The target was the YXWGXW repeat-containing protein from Rhodospirillales.

Target sequence: MTHRRYLAAIAGCLLLAGCAQQAGVAGNPYPPVPAPMVEAIPKPPVTGQALMWQPGHWEWNGTGYMWLPGQYVPAAGHGSLWMPGFWAQTPSGWAWTPAHWTS

Starting minibinder sequence: MLERILDRMRRALRRAAEEGDAEAAREFLRLKRRLFREFPSPAAEAAWRDVERRRESPDPPSDQEDWNAIQQVVSFAIAAWLRRRQ

A model of the two together, with the target as the first chain:
């Protein structure tokens, strides 16, 4: 009777703790930025100034990603292309670059 | 390569929006199709289908609403590309 020794041998899960997160590009310890949510864009308010839609986007808050909903902003005073937030590699590690308008 | 596509899209979008330039609008659409082909983004494609659906509705968007929706499409395509490089 030698085939009753199988149950306790599932220790394999522990070995995975150090390597379980293939979260992003090699060397980036942070989880990938989630896909953006498609939001309904409301009609612009009737104002005396031109408005532009700032898309909803993810921002890193120090511990996780937070969705910031889209909003109307003045069209003047910034570039015309919305750049989403991203991780940039630096000599001291990965740094979060917040979303911003760019020309 | 992506930077060049985005730069051309930015310039085309600005001319189409500011000058009503139909050639610039067509250039933007060509670049958008190239962007989706080379850098697939389900979110950007879903957002583009919404742009097209709204244009065909009984109450189509104004020019401003259309450009706002296109801005969202472009930002989602950029987000997909950035996600691959993080």
């Amino acid at each position: 009777m030698t085939h009753r020794r199988y149950l306790a041998a599932i220790a394999g899960c522990l070995l995975l703790a150090g390597c379980a997160q293939q979260a992003g590009v090699a060397g980036n310890p942070y989880p990938p930025v989630p896909a953006p949510m498609v939001e309904a864009i409301p009609k612009p308010p009737v104002t005396g100034q031109a408005l532009m839609w700032q898309p909803g986007h993810w921002e890193w808050n120090g511990t996780g990603y937070m969705w910031l909903p889209g909003q109307y902003v003045p069209a003047a005073g910034h570039g015309s292309l919305w750049m989403p937030g991203f991780w940039a590699q630096t000599p001291s590690g990965w740094a979060w670059t917040p979303a911003h308008w760019t020309s | 390569m992506l930077e060049r596509i985005l730069d051309r899209m930015r310039r085309a979008l600005r001319r189409a929006a500011e000058e009503g330039d139909a050639e610039a609008a067509r250039e933007f659409l060509r670049l958008k199709r190239r962007l989706f082909r080379e850098f697939p983004s389900p979110a950007a494609e879903a957002a583009w289908r919404d742009v097209e659906r709204r244009r065909e509705s009984p109450d189509p968007p104004s020019d401003q609403e259309d450009w706002n929706a296109i801005q969202q499409v472009v930002s989602f395509a950029i987000a997909a590309w950035l996600r691959r490089r993080q």

All structures and binding outcomes were computed by a predictive model, and none was measured experimentally.

## Mutant 1: Ala79Ile and Arg85Trp

In the starting design, the first baseline, binder Ala79 on helix 4 lay against target Pro36 and Pro84, while binder Arg85 grazed target Val25. The mutant ranked lower, and the model could not place it reliably. Isoleucine may have been too bulky between the prolines, but the mutations were not separated.

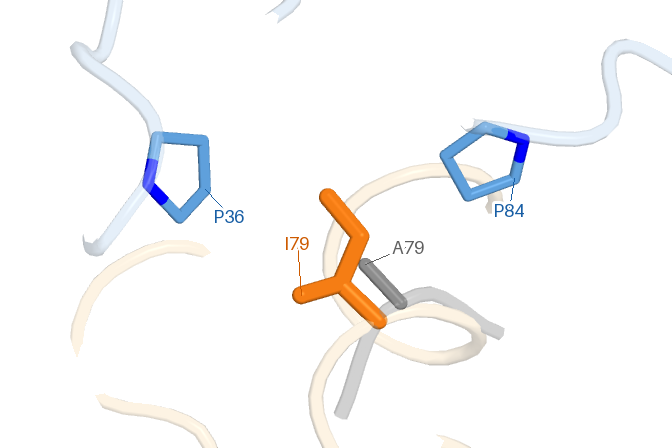
Ala79Ile, with the old side chain in gray, the new one in orange, and target Pro36 and Pro84 in blue. In every panel, a dashed line is a polar contact in that particular model; the text counts only contacts that most of the models share.

## Mutant 2: Lys32Gly and Asn68Asp

Binder Lys32 on helix 2 had no lasting target contact. Binder Asn68 on helix 4 touched target Ile41 and Trp53 and hydrogen-bonded to target Tyr72 and the Trp53 backbone. The mutant ranked higher and became the baseline. Aspartate kept only the Trp53 interactions, and in a shifted pose binder Leu13, Ala46 and Gln72 engaged target Ser80, Val38 and Trp53, respectively. This reseating may explain the gain, which could have come from either mutation.

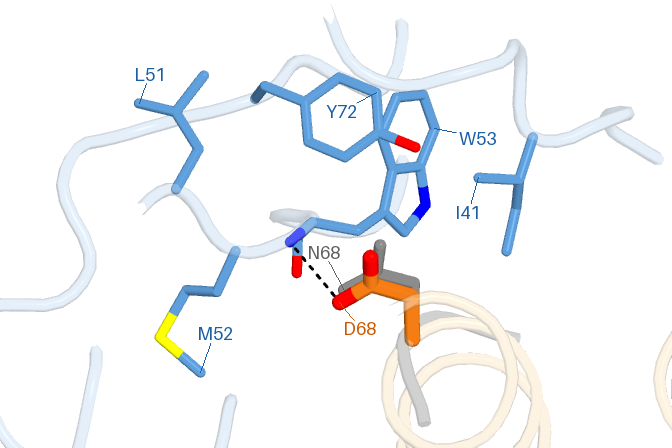
Asn68Asp with target Ile41, Trp53 and Tyr72.

## Mutant 3: Ile78Tyr and Leu82Trp

On helix 4, binder Ile78 contacted target Met83 and Pro84, and binder Leu82 rested on target Phe86. Replacing both was predicted to be severely damaging. No reliable pose emerged, suggesting that this nonpolar patch lacked room for one or both aromatic side chains.

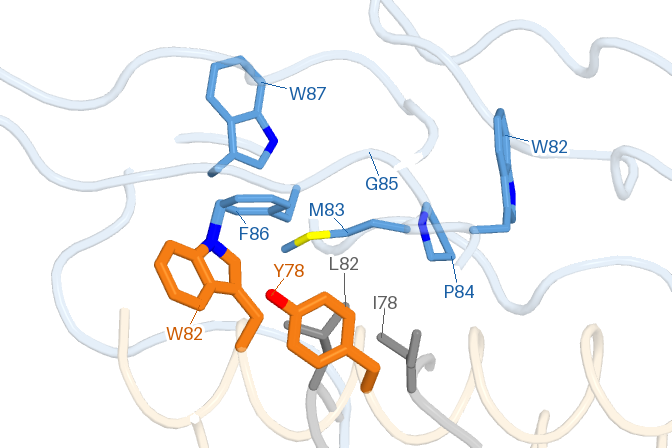
Ile78Tyr and Leu82Trp with target Met83, Pro84 and Phe86.

## Mutant 4: Ile78Phe

Binder Ile78, beside target Met83 and Pro84, was next changed alone. By the model, this mutant was less likely to bind. Phenylalanine kept target Pro84 but exchanged Met83 for Leu81, so its rigid ring probably fitted less well despite being hydrophobic.

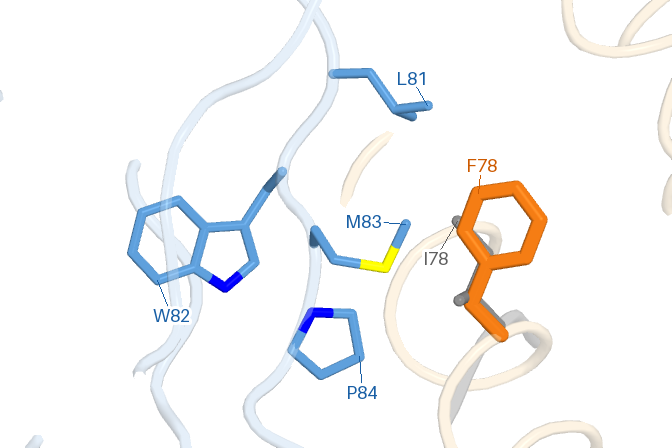
Ile78Phe with target Leu81, Met83 and Pro84.

## Mutant 5: Phe76Tyr

Binder Phe76 on helix 4 lay against target Pro36. Tyrosine was predicted to be advantageous and was carried forward. It preserved the proline contact and added a hydrogen bond to the target Met37 backbone, presumably through its hydroxyl, a likely source of the gain. Elsewhere, binder Arg10 gained a hydrogen bond to target Thr102, while binder Ala43 left target Pro36.

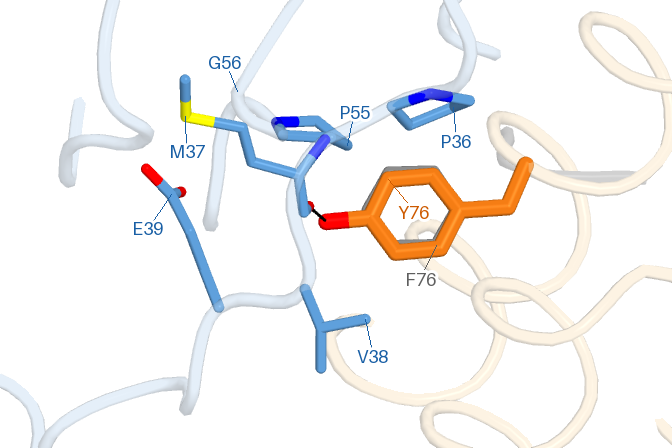
Phe76Tyr with target Pro36, Met37 and Val38.

## Mutant 6: Arg10Gln and Arg14Val

On helix 1, binder Arg10 contacted target Leu81, Thr102 and Ser103 and hydrogen-bonded to the threonine, while binder Arg14 bonded to the target Ser103 backbone. The mutant ranked far lower. Glutamine only brushed the target and valine made no stable contact, suggesting that helix 1 had lost its hold on the target's C-terminus.

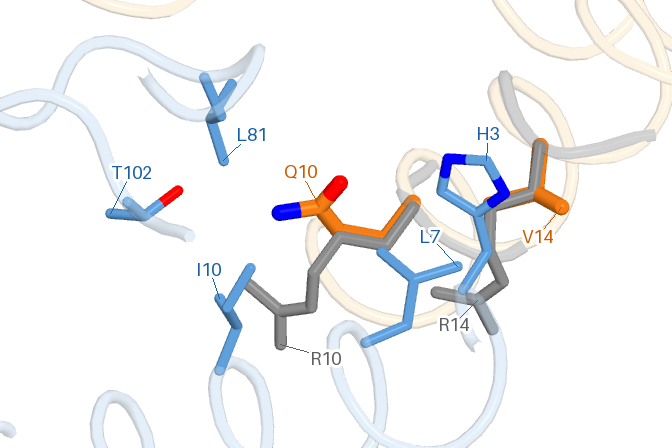
Arg10Gln and Arg14Val with target Leu81 and Thr102, the old binder overlaid on the new pose.

## Mutant 7: Asp50Glu

Binder Asp50 on helix 3 made marginal contact with target Ile41. Glutamate ranked lower. It had no persistent target partner, and binder Gln86 lost its packing against target Pro32 and Val33. These changes did not clearly explain the result.

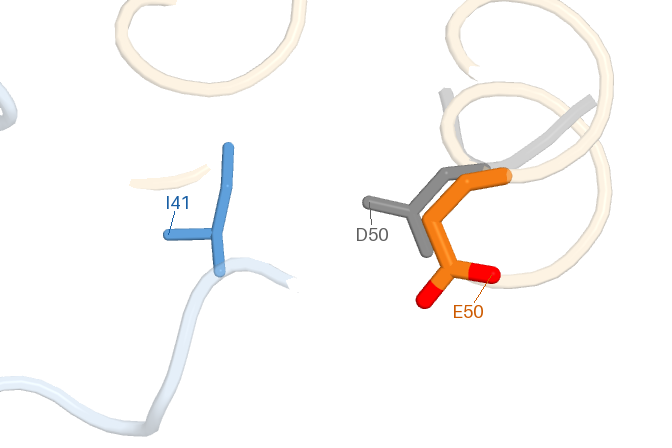
Asp50Glu with target Ile41.

## Mutant 8: Ile78Phe

Binder Ile78, still contacting target Met83 and Pro84, was replaced again in the baseline carrying Phe76Tyr. The model judged binding much less likely. The ring kept both contacts, but binder Leu6 and Arg10 separated from target Leu81, and the hydrogen bond to target Thr102 disappeared. Extra bulk on helix 4 may have displaced helix 1.

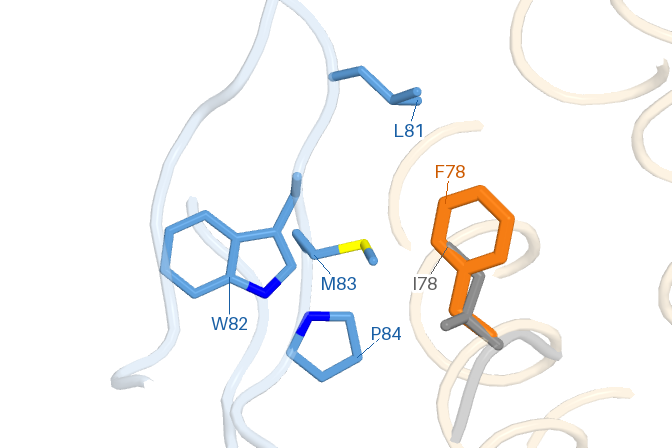
Ile78Phe with target Leu81, Trp82, Met83 and Pro84.

## Mutant 9: Arg10Asn and Arg83Phe

Binder Arg10 spanned target Leu81, Thr102 and Ser103. Binder Arg83 on helix 4 touched target Pro34 and Ala35 and hydrogen-bonded to the target Val33 backbone. The pair of mutations was predicted to be strongly damaging. Asparagine retained only target Ser103, and phenylalanine skimmed target Val33. Both arginine hydrogen bonds were gone, and either loss could have mattered.

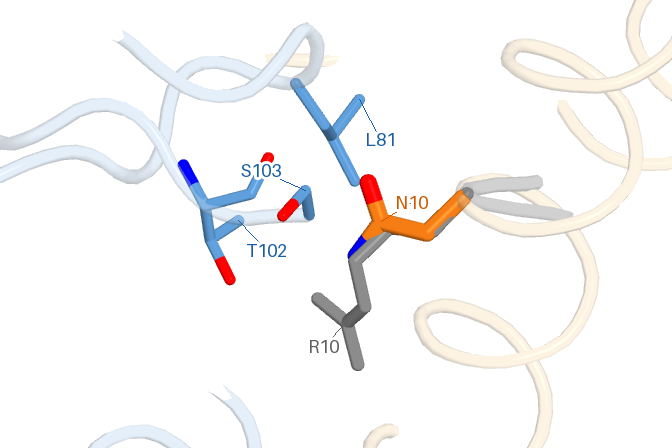
Arg10Asn with target Leu81, Thr102 and Ser103, the old binder overlaid on the new pose.

## Mutant 10: Asp68Glu and Arg83Lys

Binder Asp68 contacted target Met52 and Trp53, bonding to the latter's backbone, and binder Arg83 lay along target Val33 to Ala35. The mutant ranked far below the baseline. Glutamate bonded to target Tyr72 instead, and lysine made only glancing contacts. Both charges were preserved while both backbone bonds were lost, pointing to side-chain geometry as the cause.

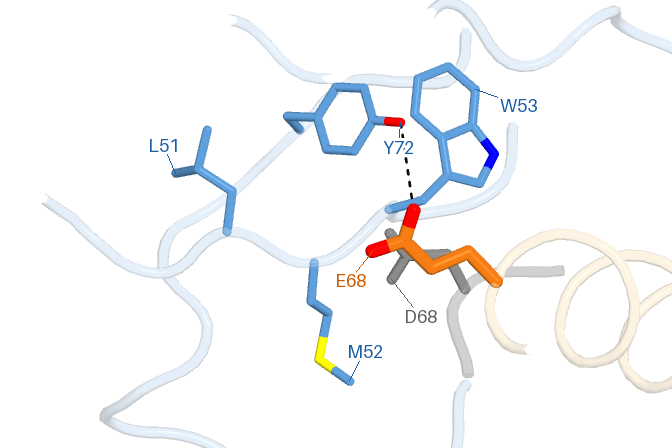
Asp68Glu with target Met52, Trp53 and Tyr72.

## Mutant 11: Ile78Val and Arg83His

Binder Ile78 sat against target Met83 and Pro84, and binder Arg83 bonded to the target Val33 backbone. By the model, the mutant was more likely to bind, and it became the baseline. Valine touched only target Pro84, and histidine grazed target Pro32 and Val33. The reduced contacts did not explain the gain, although a smaller residue at binder position 78 may have eased crowding.

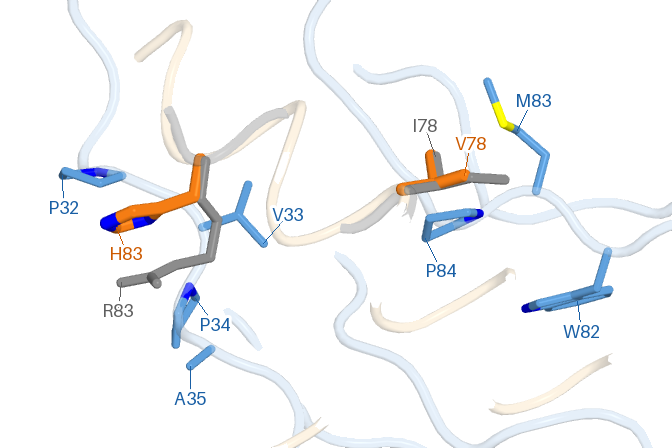
Ile78Val and Arg83His with target Pro32, Val33, Met83 and Pro84.

## Mutant 12: Arg14Asn and Leu82Lys

In this baseline, binder Arg14 had no stable target partner, and binder Leu82 rested on target Phe86. The mutant ranked much lower. Asparagine bonded to target Ser80 and lysine stayed on the phenylalanine, but binder Val74 and Ala79 left target Leu81 and Pro36. Charge on a nonpolar patch may have outweighed the new interactions, which included a salt bridge elsewhere.

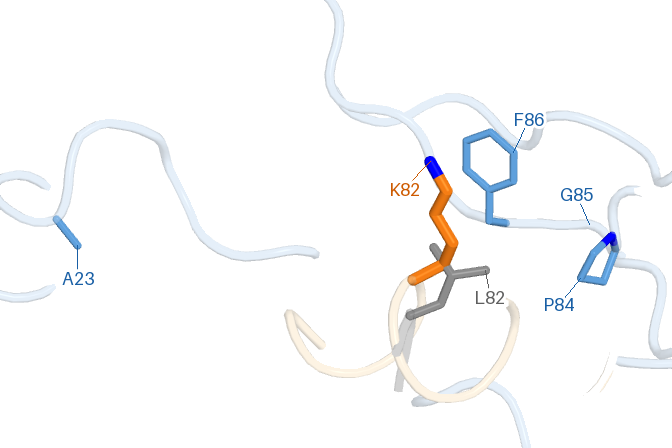
Leu82Lys with target Pro84, Gly85 and Phe86.

## Mutant 13: Tyr76Lys and Arg85Thr

Binder Tyr76 engaged target Pro36 and the Met37 backbone, whereas binder Arg85 made no consistent contact. These mutations were predicted to be highly damaging, and the binder could not be positioned with confidence. Losing the tyrosine ring and hydroxyl was the likelier cause.

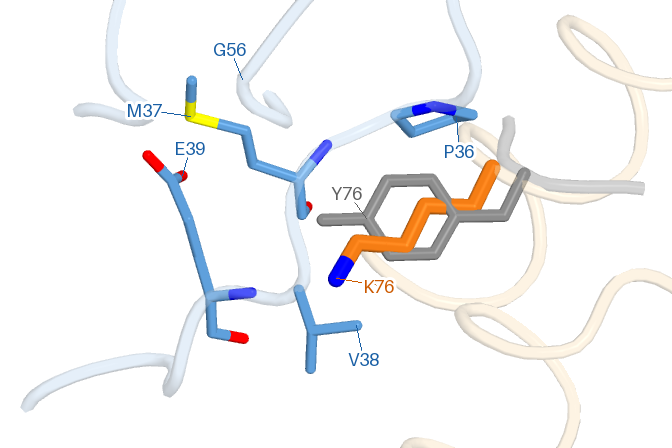
Tyr76Lys with target Pro36 and Met37, the mutant overlaid on the baseline pose.

## Mutant 14: Arg54Phe

Binder Arg54 on helix 3 hydrogen-bonded to the target Ile41 backbone. Phenylalanine made binding far less likely, by the model. It merely brushed target Lys43, and the pose moved, parting binder Val74 and Ala79 from target Leu81 and Pro36. Arginine probably supplied an anchoring bond that a nonpolar ring could not.

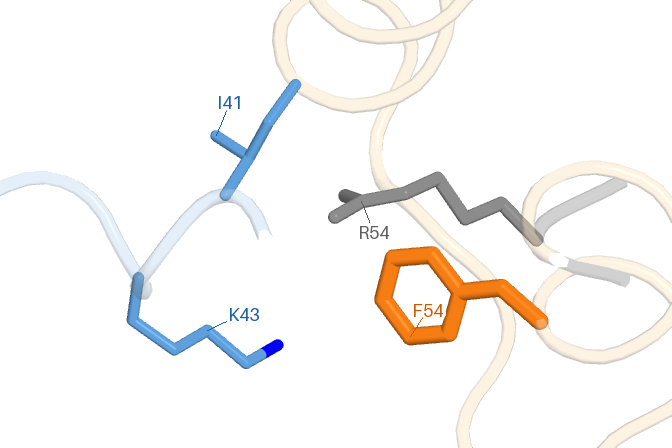
Arg54Phe with target Ile41 and Lys43.

## Mutant 15: Leu6Lys and Arg85Lys

Binder Leu6 on helix 1 contacted target Leu81, while binder Arg85 had no regular partner. The mutant ranked far lower. Neither lysine settled on the target, and in the altered pose binder Arg10 lost target Leu81 and Thr102. Charge at binder position 6 plausibly disrupted the hydrophobic cluster there.

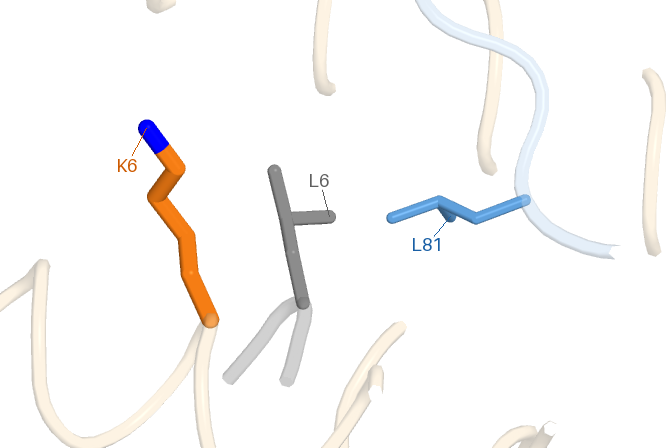
Leu6Lys with target Leu81.

## Mutant 16: Leu6Phe and Ala46Glu

Binder Leu6 touched target Leu81, and binder Ala46 on helix 3 touched target Val38. The combination was predicted to be very damaging. Glutamate kept its contact, but the pose changed, with phenylalanine meeting target Leu14 and binder Arg10 leaving target Leu81 and Thr102. The ring may have been too large, though the added charge could also have contributed.

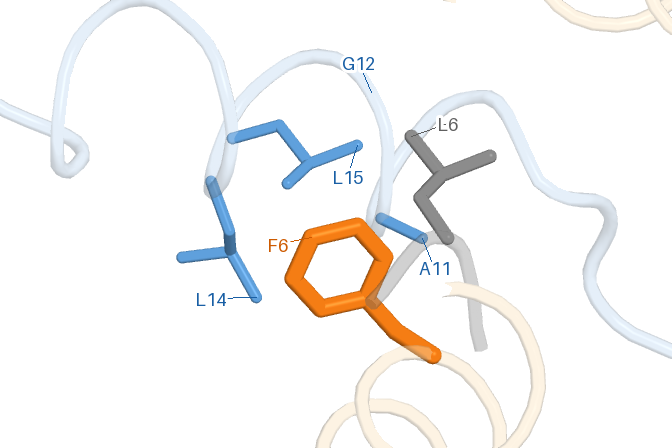
Leu6Phe with target Leu14 and Leu15, the old binder overlaid on the new pose.

## Mutant 17: Val78Phe

Binder Val78 contacted target Pro84. Phenylalanine ranked far lower. It added target Met83, but binder Leu6 lost target Leu81 and binder Arg10 lost target Thr102. As in mutant 8, bulk here appeared to come at the expense of helix 1.

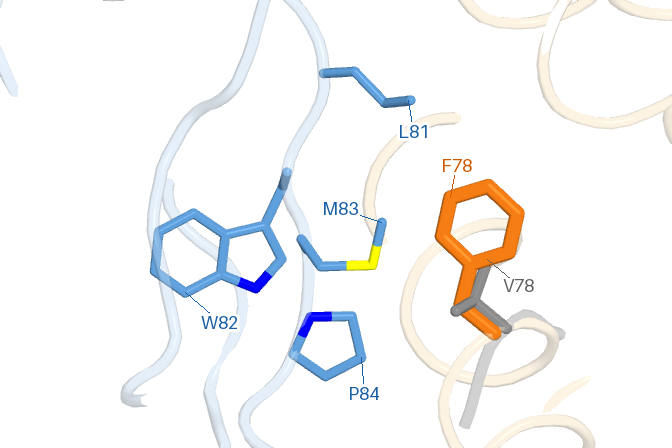
Val78Phe with target Leu81, Met83 and Pro84.

## Mutant 18: Arg10Met and Ala77Phe

Binder Arg10 contacted target Leu81, Thr102 and Ser103, while binder Ala77 on helix 4 had no lasting contact. The model rated this mutant much less likely to bind. In a shifted pose, methionine touched target Tyr6 and Leu81, and phenylalanine found no steady partner. Methionine's inability to replace the bond to target Thr102 may have contributed.

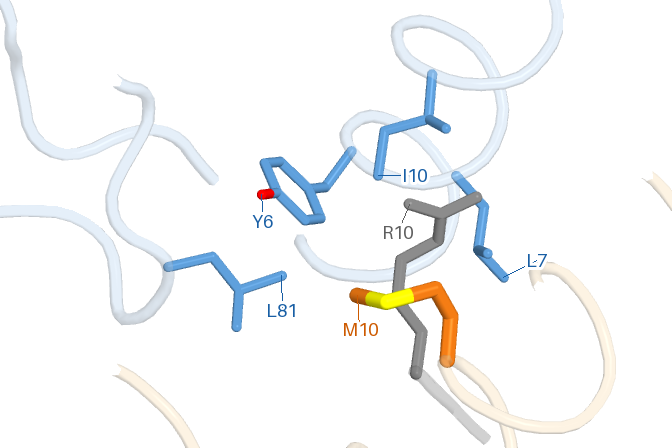
Arg10Met with target Tyr6 and Leu81, the old binder overlaid on the new pose.

## Mutant 19: Glu65Met and Gln71Tyr

On helix 4, binder Glu65 touched target Pro44. Binder Gln71 contacted target Pro55, Leu81 and Trp82 and bonded to the backbones of target Ser80 and Trp82. The mutant ranked far lower and yielded no dependable pose. Tyrosine probably could not reproduce the glutamine amide's paired hydrogen bonds, although its effect was not isolated.

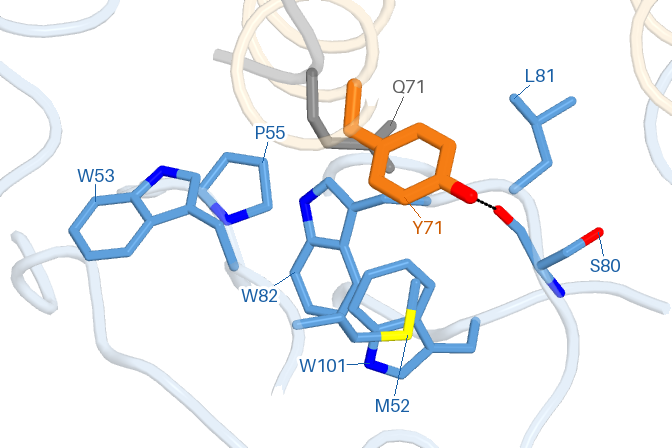
Gln71Tyr with target Pro55, Ser80, Leu81 and Trp82.

## Final design and target preferences

Mutant 11 was the best design and ranked far higher than the start, with a confidently predicted interface. It carried Lys32Gly, Asn68Asp, Phe76Tyr, Ile78Val and Arg83His.

Final sequence: MLERILDRMRRALRRAAEEGDAEAAREFLRLGRRLFREFPSPAAEAAWRDVERRRESPDPPSDQEDWDAIQQVVSYAVAAWLHRRQ

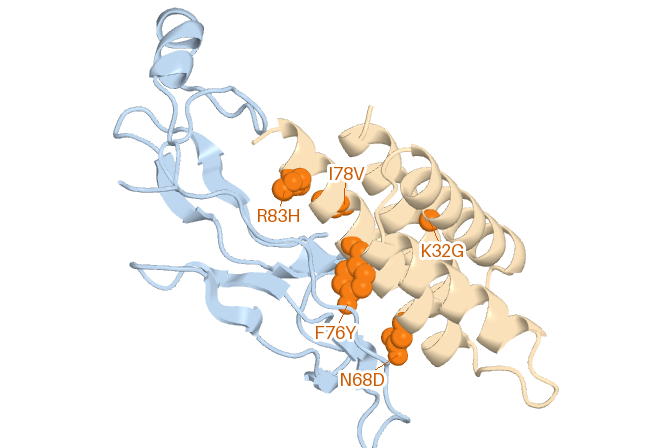
The final complex, with the target in pale blue, the binder in pale orange and the mutated side chains as orange spheres.

Binder helix 4 carried most of the interface. The predictions favored polar side chains able to reach the target backbone: binder Asp68 at target Trp53, binder Gln71 at target Ser80 and Trp82, binder Tyr76 at target Met37 and, from helix 3, binder Arg54 at target Ile41. Of these, only the tyrosine and arginine were tested by single mutations.

Compact aliphatic residues were favored on the nonpolar patches, with binder Val78, Ala79 and Leu82 against target Pro84, Pro36 and Phe86, respectively. On helix 1, double mutants suggested keeping binder Leu6 against target Leu81 and the long, hydrogen-bonding binder Arg10 at target Thr102.

The predictions most consistently disfavored aromatic residues at binder position 78. Less certainly, because the mutations came in pairs, they disfavored lysine or aromatic rings at binder positions 6 and 82, added bulk at 79 and a longer acid at 68.